The binder, a 93-residue helical minibinder, covered a patch of helices and loops on an Fe-S metabolism associated domain-containing protein from Bacteroidales. Exposed aromatic and aliphatic side chains lay there among polar and charged ones.

Target sequence: MKTKAIYKHQVDFIETLRELDTWVDKFNFLIDLSSLISPVCSSELIPYRIAACQSRTYFRAWSEDGLLRVDGWSNTPVQRGIVASMIKMFDHVPLSEFSTETDIFFHKNSGLINNLTPLRQEGLKEMIKRIIVLYKDTK

Starting binder: GFIEEVIAAAFADILNLQRESKSIEEFARSLRRYLRAVKRIIREKGYSRKETKKALDEIGVLVIQAISDELGGKSYPVLKAILKVFKEVMNEN

This is the structural model for those sequences.
Amino acid sequence: MKTKAIYKHQVDFIETLRELDTWVDKFNFLIDLSSLISPVCSSELIPYRIAACQSRTYFRAWSEDGLLRVDGWSNTPVQRGIVASMIKMFDHVPLSEFSTETDIFFHKNSGLINNLTPLRQEGLKEMIKRIIVLYKDTK
Amino acid sequence: GFIEEVIAAAFADILNLQRESKSIEEFARSLRRYLRAVKRIIREKGYSRKETKKALDEIGVLVIQAISDELGGKSYPVLKAILKVFKEVMNEN
């Protein structure tokens, strides 16, 4: 039985962060990951602002051909790196792999996420909620 | 307590160093000198090497996120400089 993509991608992210010994290395990884997102925000993202974030941050989730799709942007490197992480873990994951909200777990087992400010953690929770709401609405 | 006061003061001072510096190179030099002084003050007060490192970690985690938010998209090279300087100073001694 083959491992679900939803689990594999989140485990890979957790393991990558655990191999980085220090907060310095974890934040270096995060802000370097921000380069995977264009420095210019797509106009398609404007309706999807994350209100909790102090920075200009956008995140959307939708379904396409049975797949979860996610996209986003932020004007700051730390937040953009968080958005990039979400894209790497969840974009193009088959929706059939989701059953409950406990299928999203990277944020509970990652040393980086525990170092984020409360406001930044609230922004992350909102991004996760948008994925969960999408799944519940498509069932 | 003493460590908490140092963390709060250092956080404010580093944000001001960044705002007052004319270049990333000047900021990095000022930050390096500043952090070495903070490290020395904590150690001279009698705190262990481990306790001192933990205090610097806390300062760094706060500073990196605050400067990212304050400077926005232009913050990337400043953030890299901060990370480099903290790594250098924390690995000394």

The binder's third helix ran past the target's Trp23, Phe27, Val78 and Arg120, and its fourth lay along the stretch from Trp23 to Asp32. All structures and binding effects here were predicted from modelled interfaces, and none was measured. Each design was built on, and compared with, the best one so far, called the template. Replacements were always in the binder, and the residues they contacted belong to the target.

Ile64, in the third helix, rested against the target's Phe27 and was changed to Lys. Carrying this replacement, the binder was predicted to form a far weaker interaction than the template. No reliable placement on the target emerged, possibly because a charged group is costly to bury beside an aromatic ring.

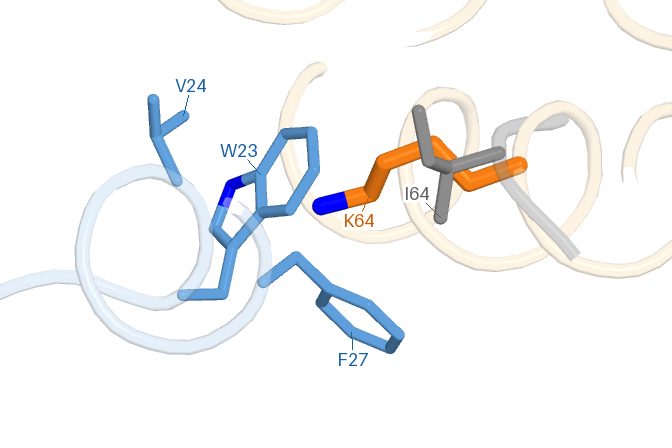
Ile64 to Lys overlaid on the template's pose near Trp23, Val24 and Phe27, with the old side chain gray, the new one orange and target residues blue. Only one of the repeated predictions is pictured each time, with dashes for its possible hydrogen bonds; the text goes by what most predictions agree on, which may be fewer bonds.

Asp69 to Gln was paired with Leu79 to Lys. The aspartate had formed a salt bridge with Arg120, while the leucine, in the fourth helix, had sat against Ile31 and Pro77. Once both were made, the binder was expected to grip much more loosely. Its position was uncertain, and either the lost charge pair or a lysine on a nonpolar patch could have been responsible.

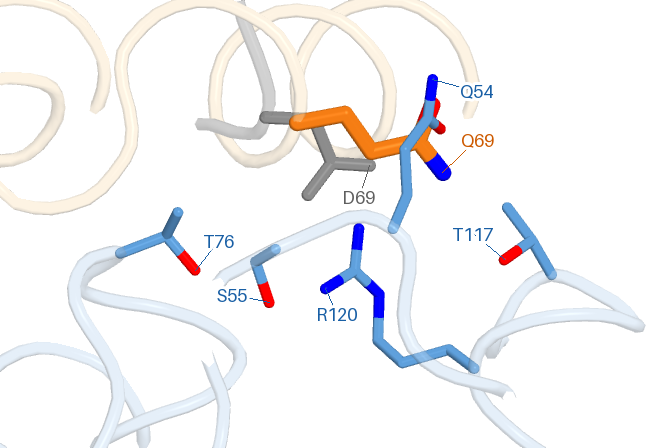
Asp69 to Gln overlaid on the template's pose, near Gln54, Ser55 and Arg120.

Lys80 to Pro replaced a fourth-helix residue that hydrogen-bonded to Asn28, touched Ile31 and paired with Asp32. Predicted binding dropped. Proline kept no lasting contact with the target, and the binder's Ser68 let go of Val78. Besides removing the charge, proline probably disturbed the helix, since it has no backbone NH to donate.

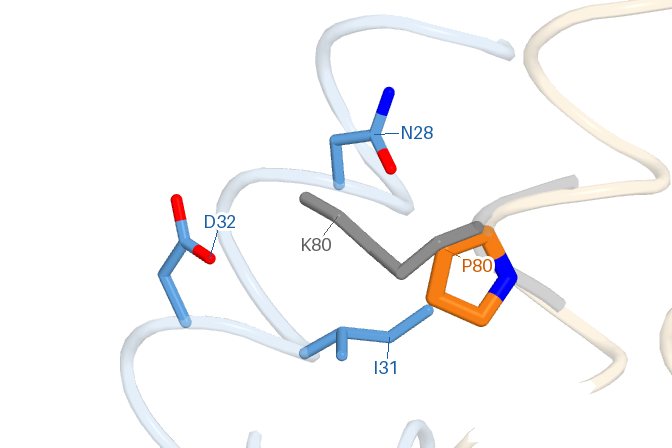
Lys80 to Pro, with the target's Asn28, Ile31 and Asp32.

Asp69 to Glu and Leu79 to Phe changed the Arg120 partner and the residue lying on Ile31 and Pro77. Their joint effect was to weaken modelled binding greatly. The complex could not be placed with confidence. Both replacements kept the chemical class but added size, which suggests that at least one site had little room to spare.

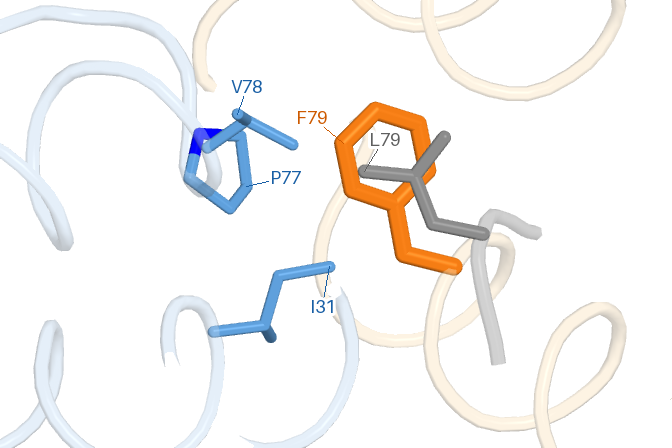
Leu79 to Phe, with the target's Ile31, Pro77 and Val78.

Ser68, in the third helix, touched Val78 and hydrogen-bonded to its backbone. The Ser68 to His mutant was predicted to bind less avidly than the template. Histidine kept those contacts and added hydrogen bonds to Thr76 and Arg120, while the binder's Gln65 lost its own bond to Arg120. The contacts alone did not explain the decline, though the ring may have crowded this polar site.

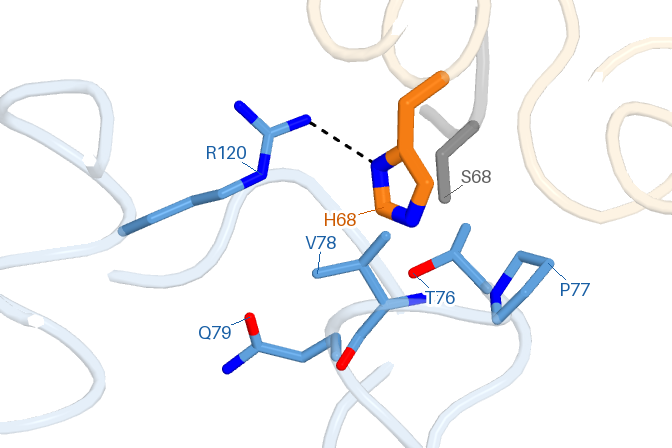
Ser68 to His, with the target's Thr76, Val78 and Arg120.

Met90 to Phe altered a residue late in the fourth helix that leaned on Trp23. In the model, the binder became neither tighter nor weaker to any clear degree. Phenylalanine also lay against Trp23, so one large nonpolar group apparently served as well as the other. The template kept its methionine.

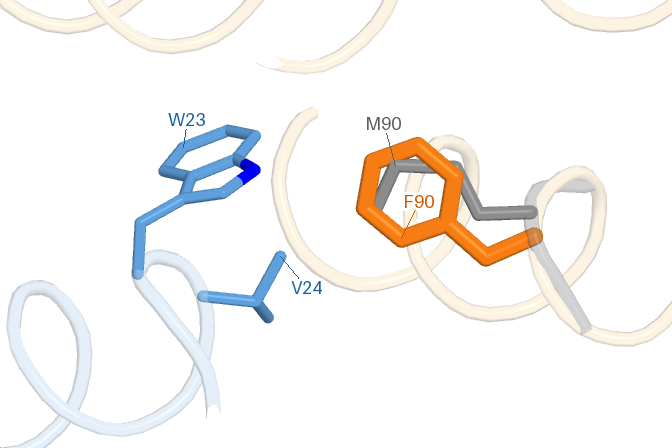
Met90 to Phe, with the target's Trp23 and Val24.

Ile64 to Lys was combined with Leu79 to Ala, affecting the contacts with Phe27 and with Ile31 and Pro77. The computed interaction was weaker than the template's. The binder settled in a different orientation, where neither new residue consistently met the target. The two nonpolar side chains had plausibly helped to fix the original arrangement.

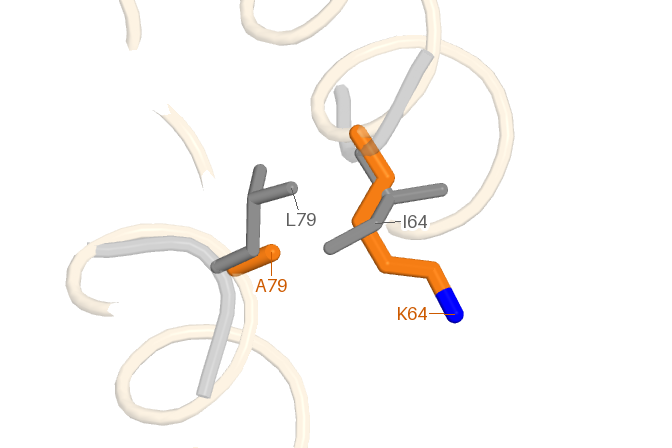
Ile64 to Lys and Leu79 to Ala, with the old binder overlaid on the new pose and no target residue close enough to draw.

Lys80 to Glu came with Leu83 to Trp. The lysine had engaged Asn28, Ile31 and Asp32, and the leucine had nestled among Trp23, Val24, Phe27 and Asn28. The predicted grip was far looser, and no dependable pose was found. Glutamate could have repelled Asp32 and tryptophan could have overfilled the leucine's space, but the two effects were not separable.

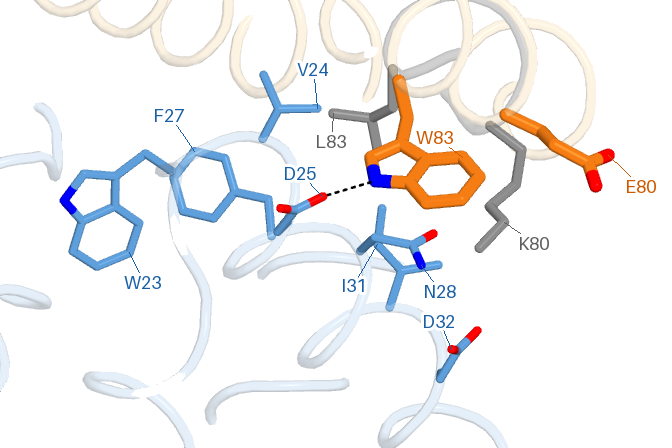
Leu83 to Trp and Lys80 to Glu, with target residues including Trp23, Phe27, Asn28 and Asp32.

Asp69 to Gln was joined by Tyr76 to Lys. Asp69 had paired with Arg120, and Tyr76, in the fourth helix, had touched Ile31 and hydrogen-bonded to Asp32. Predicted binding rose, and this design became the template. Gln69 lay against Gln54 and Lys76 still touched Ile31, while the binder's Lys53 gained a salt bridge with Asp21. A positive charge may have suited the neighbourhood of Asp32, although neither replacement could be credited alone. Since Gln69 was tolerated here, Lys79 became the likelier cause of the earlier loss.

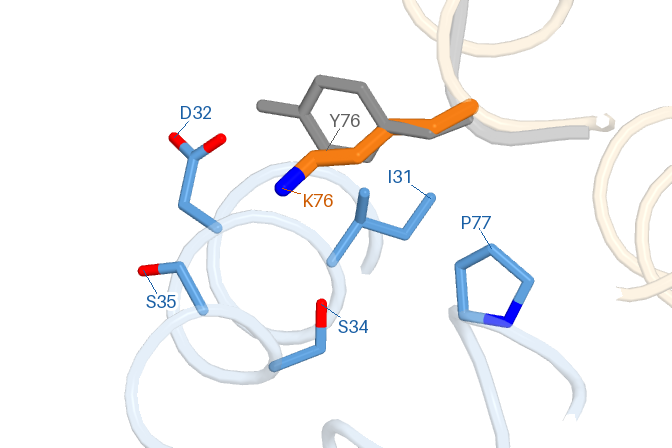
Tyr76 to Lys, with the target's Ile31, Asp32 and Ser34.

Ser68 to Asp was made on this new template, at the residue touching Val78 and bonded to its backbone. The modelled effect was to strengthen binding greatly, and the replacement was carried forward. Aspartate preserved both contacts, hydrogen-bonded to Thr76 and formed a salt bridge with Arg120. Its compact carboxylate seemed well matched to these hydrogen-bond donors, and it gave the arginine an acidic partner again after the removal of Asp69.

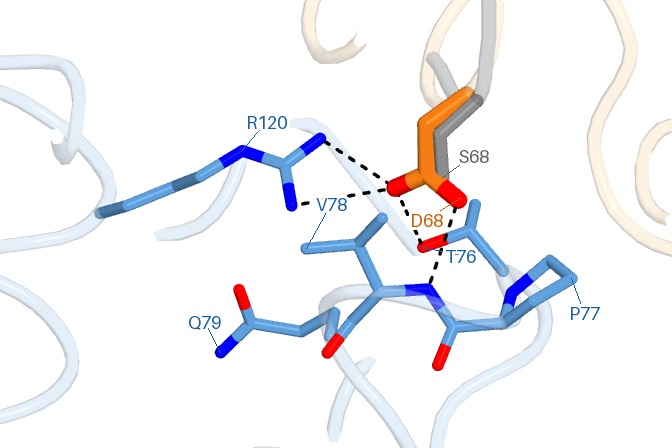
Ser68 to Asp, with the target's Thr76, Val78 and Arg120.

Asp68, now linked to Thr76, Val78 and Arg120, was changed to Val. This mutant was expected to bind far less avidly than the template. The binder adopted another pose, with valine making no persistent contact. A nonpolar side chain could supply neither the hydrogen bonds nor the charge that had presumably held this part of the helix in place.

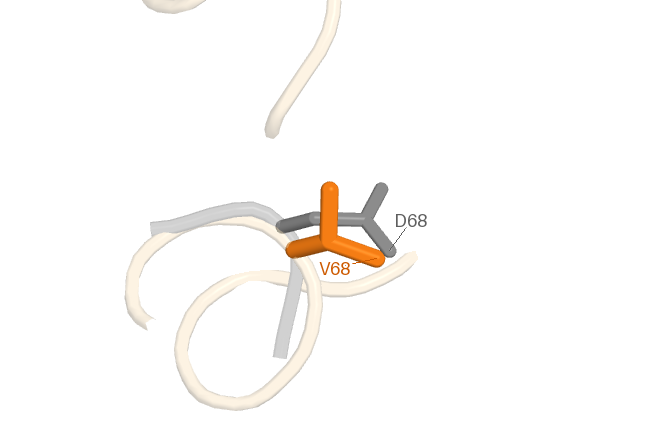
Asp68 to Val, with the old binder overlaid on the new pose and no target residue close enough to draw.

Asp68 to Tyr put an aromatic ring at the same junction of Thr76, Val78 and Arg120. The binder became a much weaker one in the prediction. It again moved, and tyrosine found no stable partner. Together with the histidine result, this suggested that hydrogen-bonding ability did not make up for a bulky side chain without negative charge.

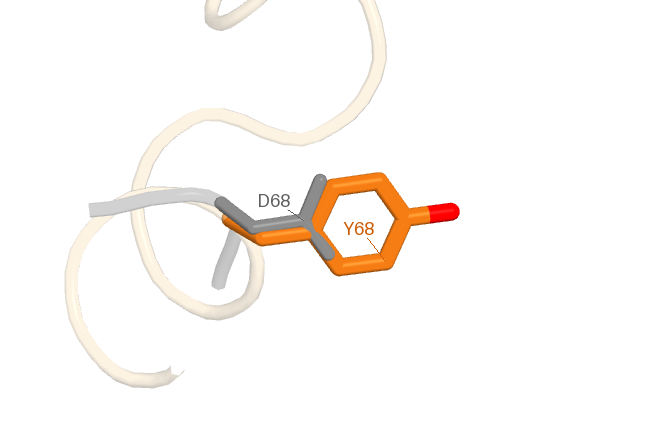
Asp68 to Tyr, with the old binder overlaid on the new pose and no target residue close enough to draw.

Ile64 to Pro replaced the third-helix residue resting on Phe27. The resulting interaction was computed to be far weaker than the template's. Proline made no sustained contact, and the binder's Leu83 and Phe86 came off Trp23. As with lysine, isoleucine's nonpolar packing was gone, and proline may also have bent the helix.

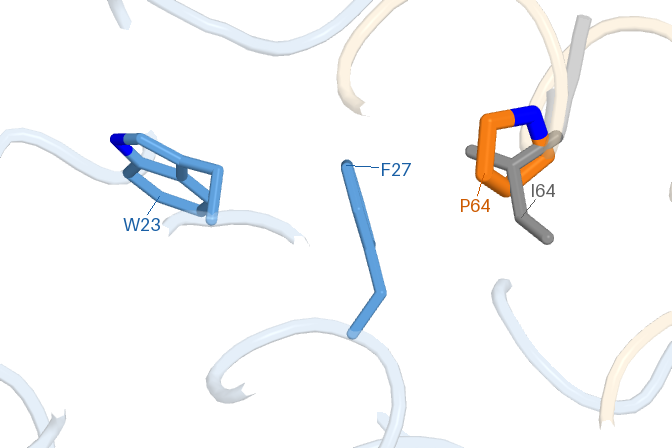
Ile64 to Pro, with the target's Trp23 and Phe27.

Ile7, in the first helix, had no regular contact with the target and was shortened to Val. The binder was predicted to grip about as tightly as the template. Valine likewise stayed off the interface, which probably explains why so modest a change mattered little. Ile7 was retained.

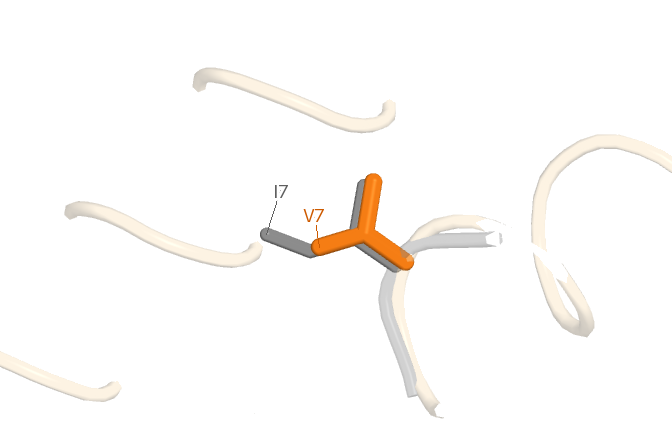
Ile7 to Val, with no target residue close enough to draw.

Lys87 to Tyr changed a fourth-helix residue that touched Val24 and formed a salt bridge with Asp25. Modelled binding stayed roughly level, and the template stood. Tyrosine only grazed Val24, while the binder's Gln65 regained a hydrogen bond to Arg120. The bridge to Asp25 appeared dispensable, perhaps because exposed charge pairs compete with water.

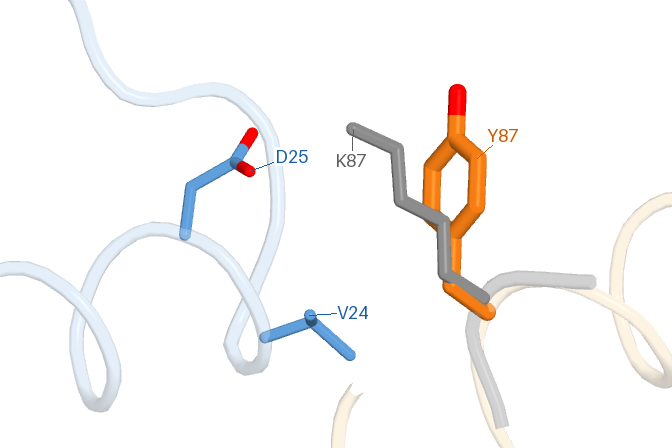
Lys87 to Tyr, with the target's Val24 and Asp25.

Val61, in the third helix, lay against Trp23, Phe27 and Asn115 and was trimmed to Ala. The predicted effect was stronger binding, making this the new template. Alanine touched only Phe27. The binder's Asp57 exchanged its hydrogen bond with the Trp23 side chain for one with the backbone, and Lys53 paired with Asp21 again. Those shifts had also appeared in designs that fared worse, so they did not account for the gain. Alanine may have eased crowding or stabilized the helix.

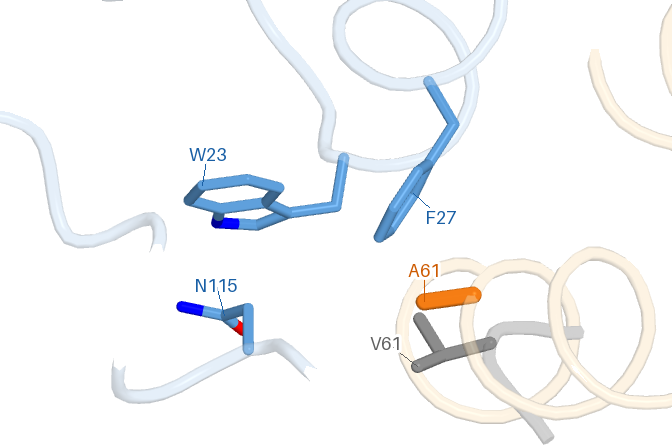
Val61 to Ala, with the target's Trp23, Phe27 and Asn115.

Asp57 to Glu lengthened a third-helix side chain that touched Thr22 and Trp23 and hydrogen-bonded to the backbone of Trp23 and Val24. This mutant was predicted to bind much less avidly. Glutamate still touched Trp23 but bonded to Asn115 instead, and the bridge from the binder's Lys53 to Asp21 disappeared. Aspartate had probably capped the exposed NH groups at the start of the target's helix, a geometry that the extra methylene spoiled.

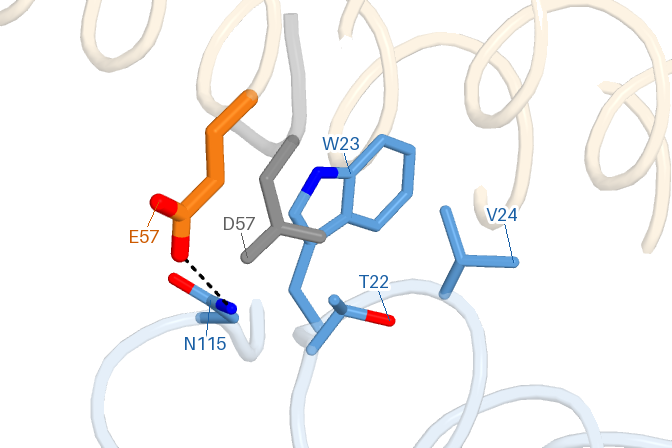
Asp57 to Glu, with the target's Thr22, Trp23, Val24 and Asn115.

Gln65 to Tyr was paired with Asp68 to Leu. Gln65 had lain against Phe27, Leu116, Thr117 and Arg120, with hydrogen bonds to the backbone of Asn115 and Thr117, while Asp68 had engaged Thr76, Val78 and Arg120. The binder became far weaker in the model, with no trustworthy placement. Two polar networks were probably disrupted at once. Given the other losses at position 68, the share due to Tyr65 remained unknown.

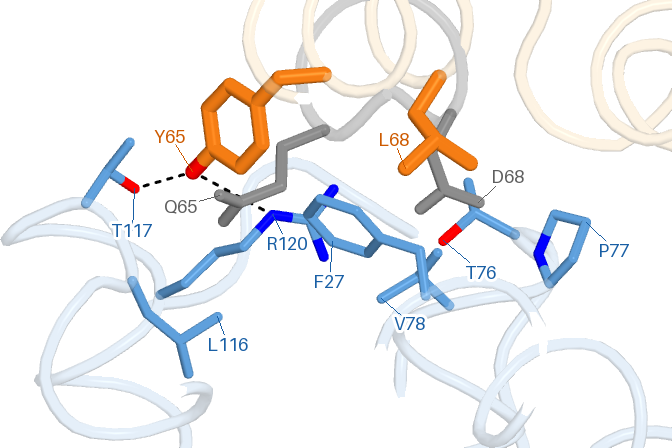
Gln65 to Tyr and Asp68 to Leu, with target residues including Phe27, Val78, Thr117 and Arg120.

Asp57 to Met replaced the carboxylate that sat by Thr22 and bonded to the backbone of Trp23 and Val24. The predicted interaction was much weaker than the template's. Methionine kept only a packing contact with Trp23, and the binder's Lys53 again lost Asp21. Since glutamate had also fared poorly, the site seemed to need aspartate's short reach as well as its polar tip.

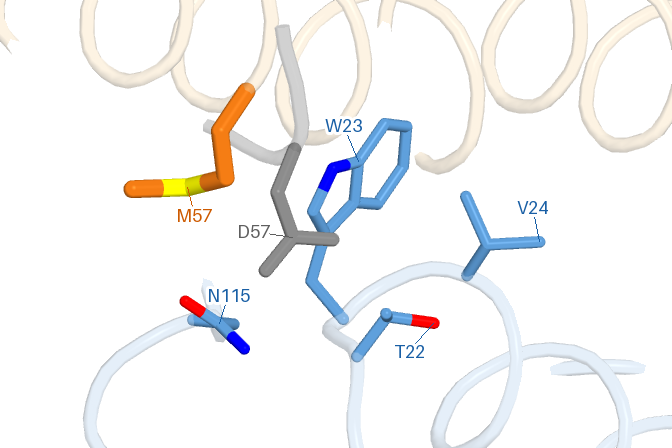
Asp57 to Met, with the target's Thr22, Trp23, Val24 and Asn115.

The best design overall carried Val61 to Ala, Ser68 to Asp, Asp69 to Gln and Tyr76 to Lys. It had a confidently modelled interface and was predicted to bind far more strongly than the starting binder.

Final binder: GFIEEVIAAAFADILNLQRESKSIEEFARSLRRYLRAVKRIIREKGYSRKETKKALDEIGALVIQAIDQELGGKSKPVLKAILKVFKEVMNEN

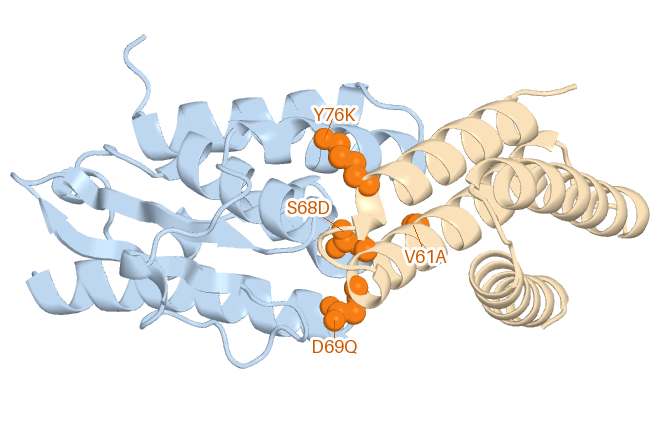
The whole final complex, with the target pale blue, the binder pale orange and side chains that differ from the start as orange spheres.

The predictions favored a binder with two short acidic anchors: Asp57 against the backbone of the target's Trp23 and Val24, and Asp68 among Thr76, Val78 and Arg120. Between them, the preferred third helix had a small Ala61 and a nonpolar Ile64 on Phe27, with Gln65 bonded to the backbone of Asn115 and Thr117. On the fourth helix, Leu79 covered Ile31 and Pro77, and Leu83 met Val24 and Asn28. The case for keeping Gln65 and these leucines rested on contacts and paired replacements alone. Gln69 and Lys76 were favored together, while positions 87 and 90 tolerated aromatic rings without benefit.

The predictions argued against longer side chains at position 57, bulky or nonpolar ones at 68, lysine at 64, and proline at 64 or 80. Less certainly, they also disfavored added bulk at 79 or 83, lysine at 79 and an acid facing the target's Asp32.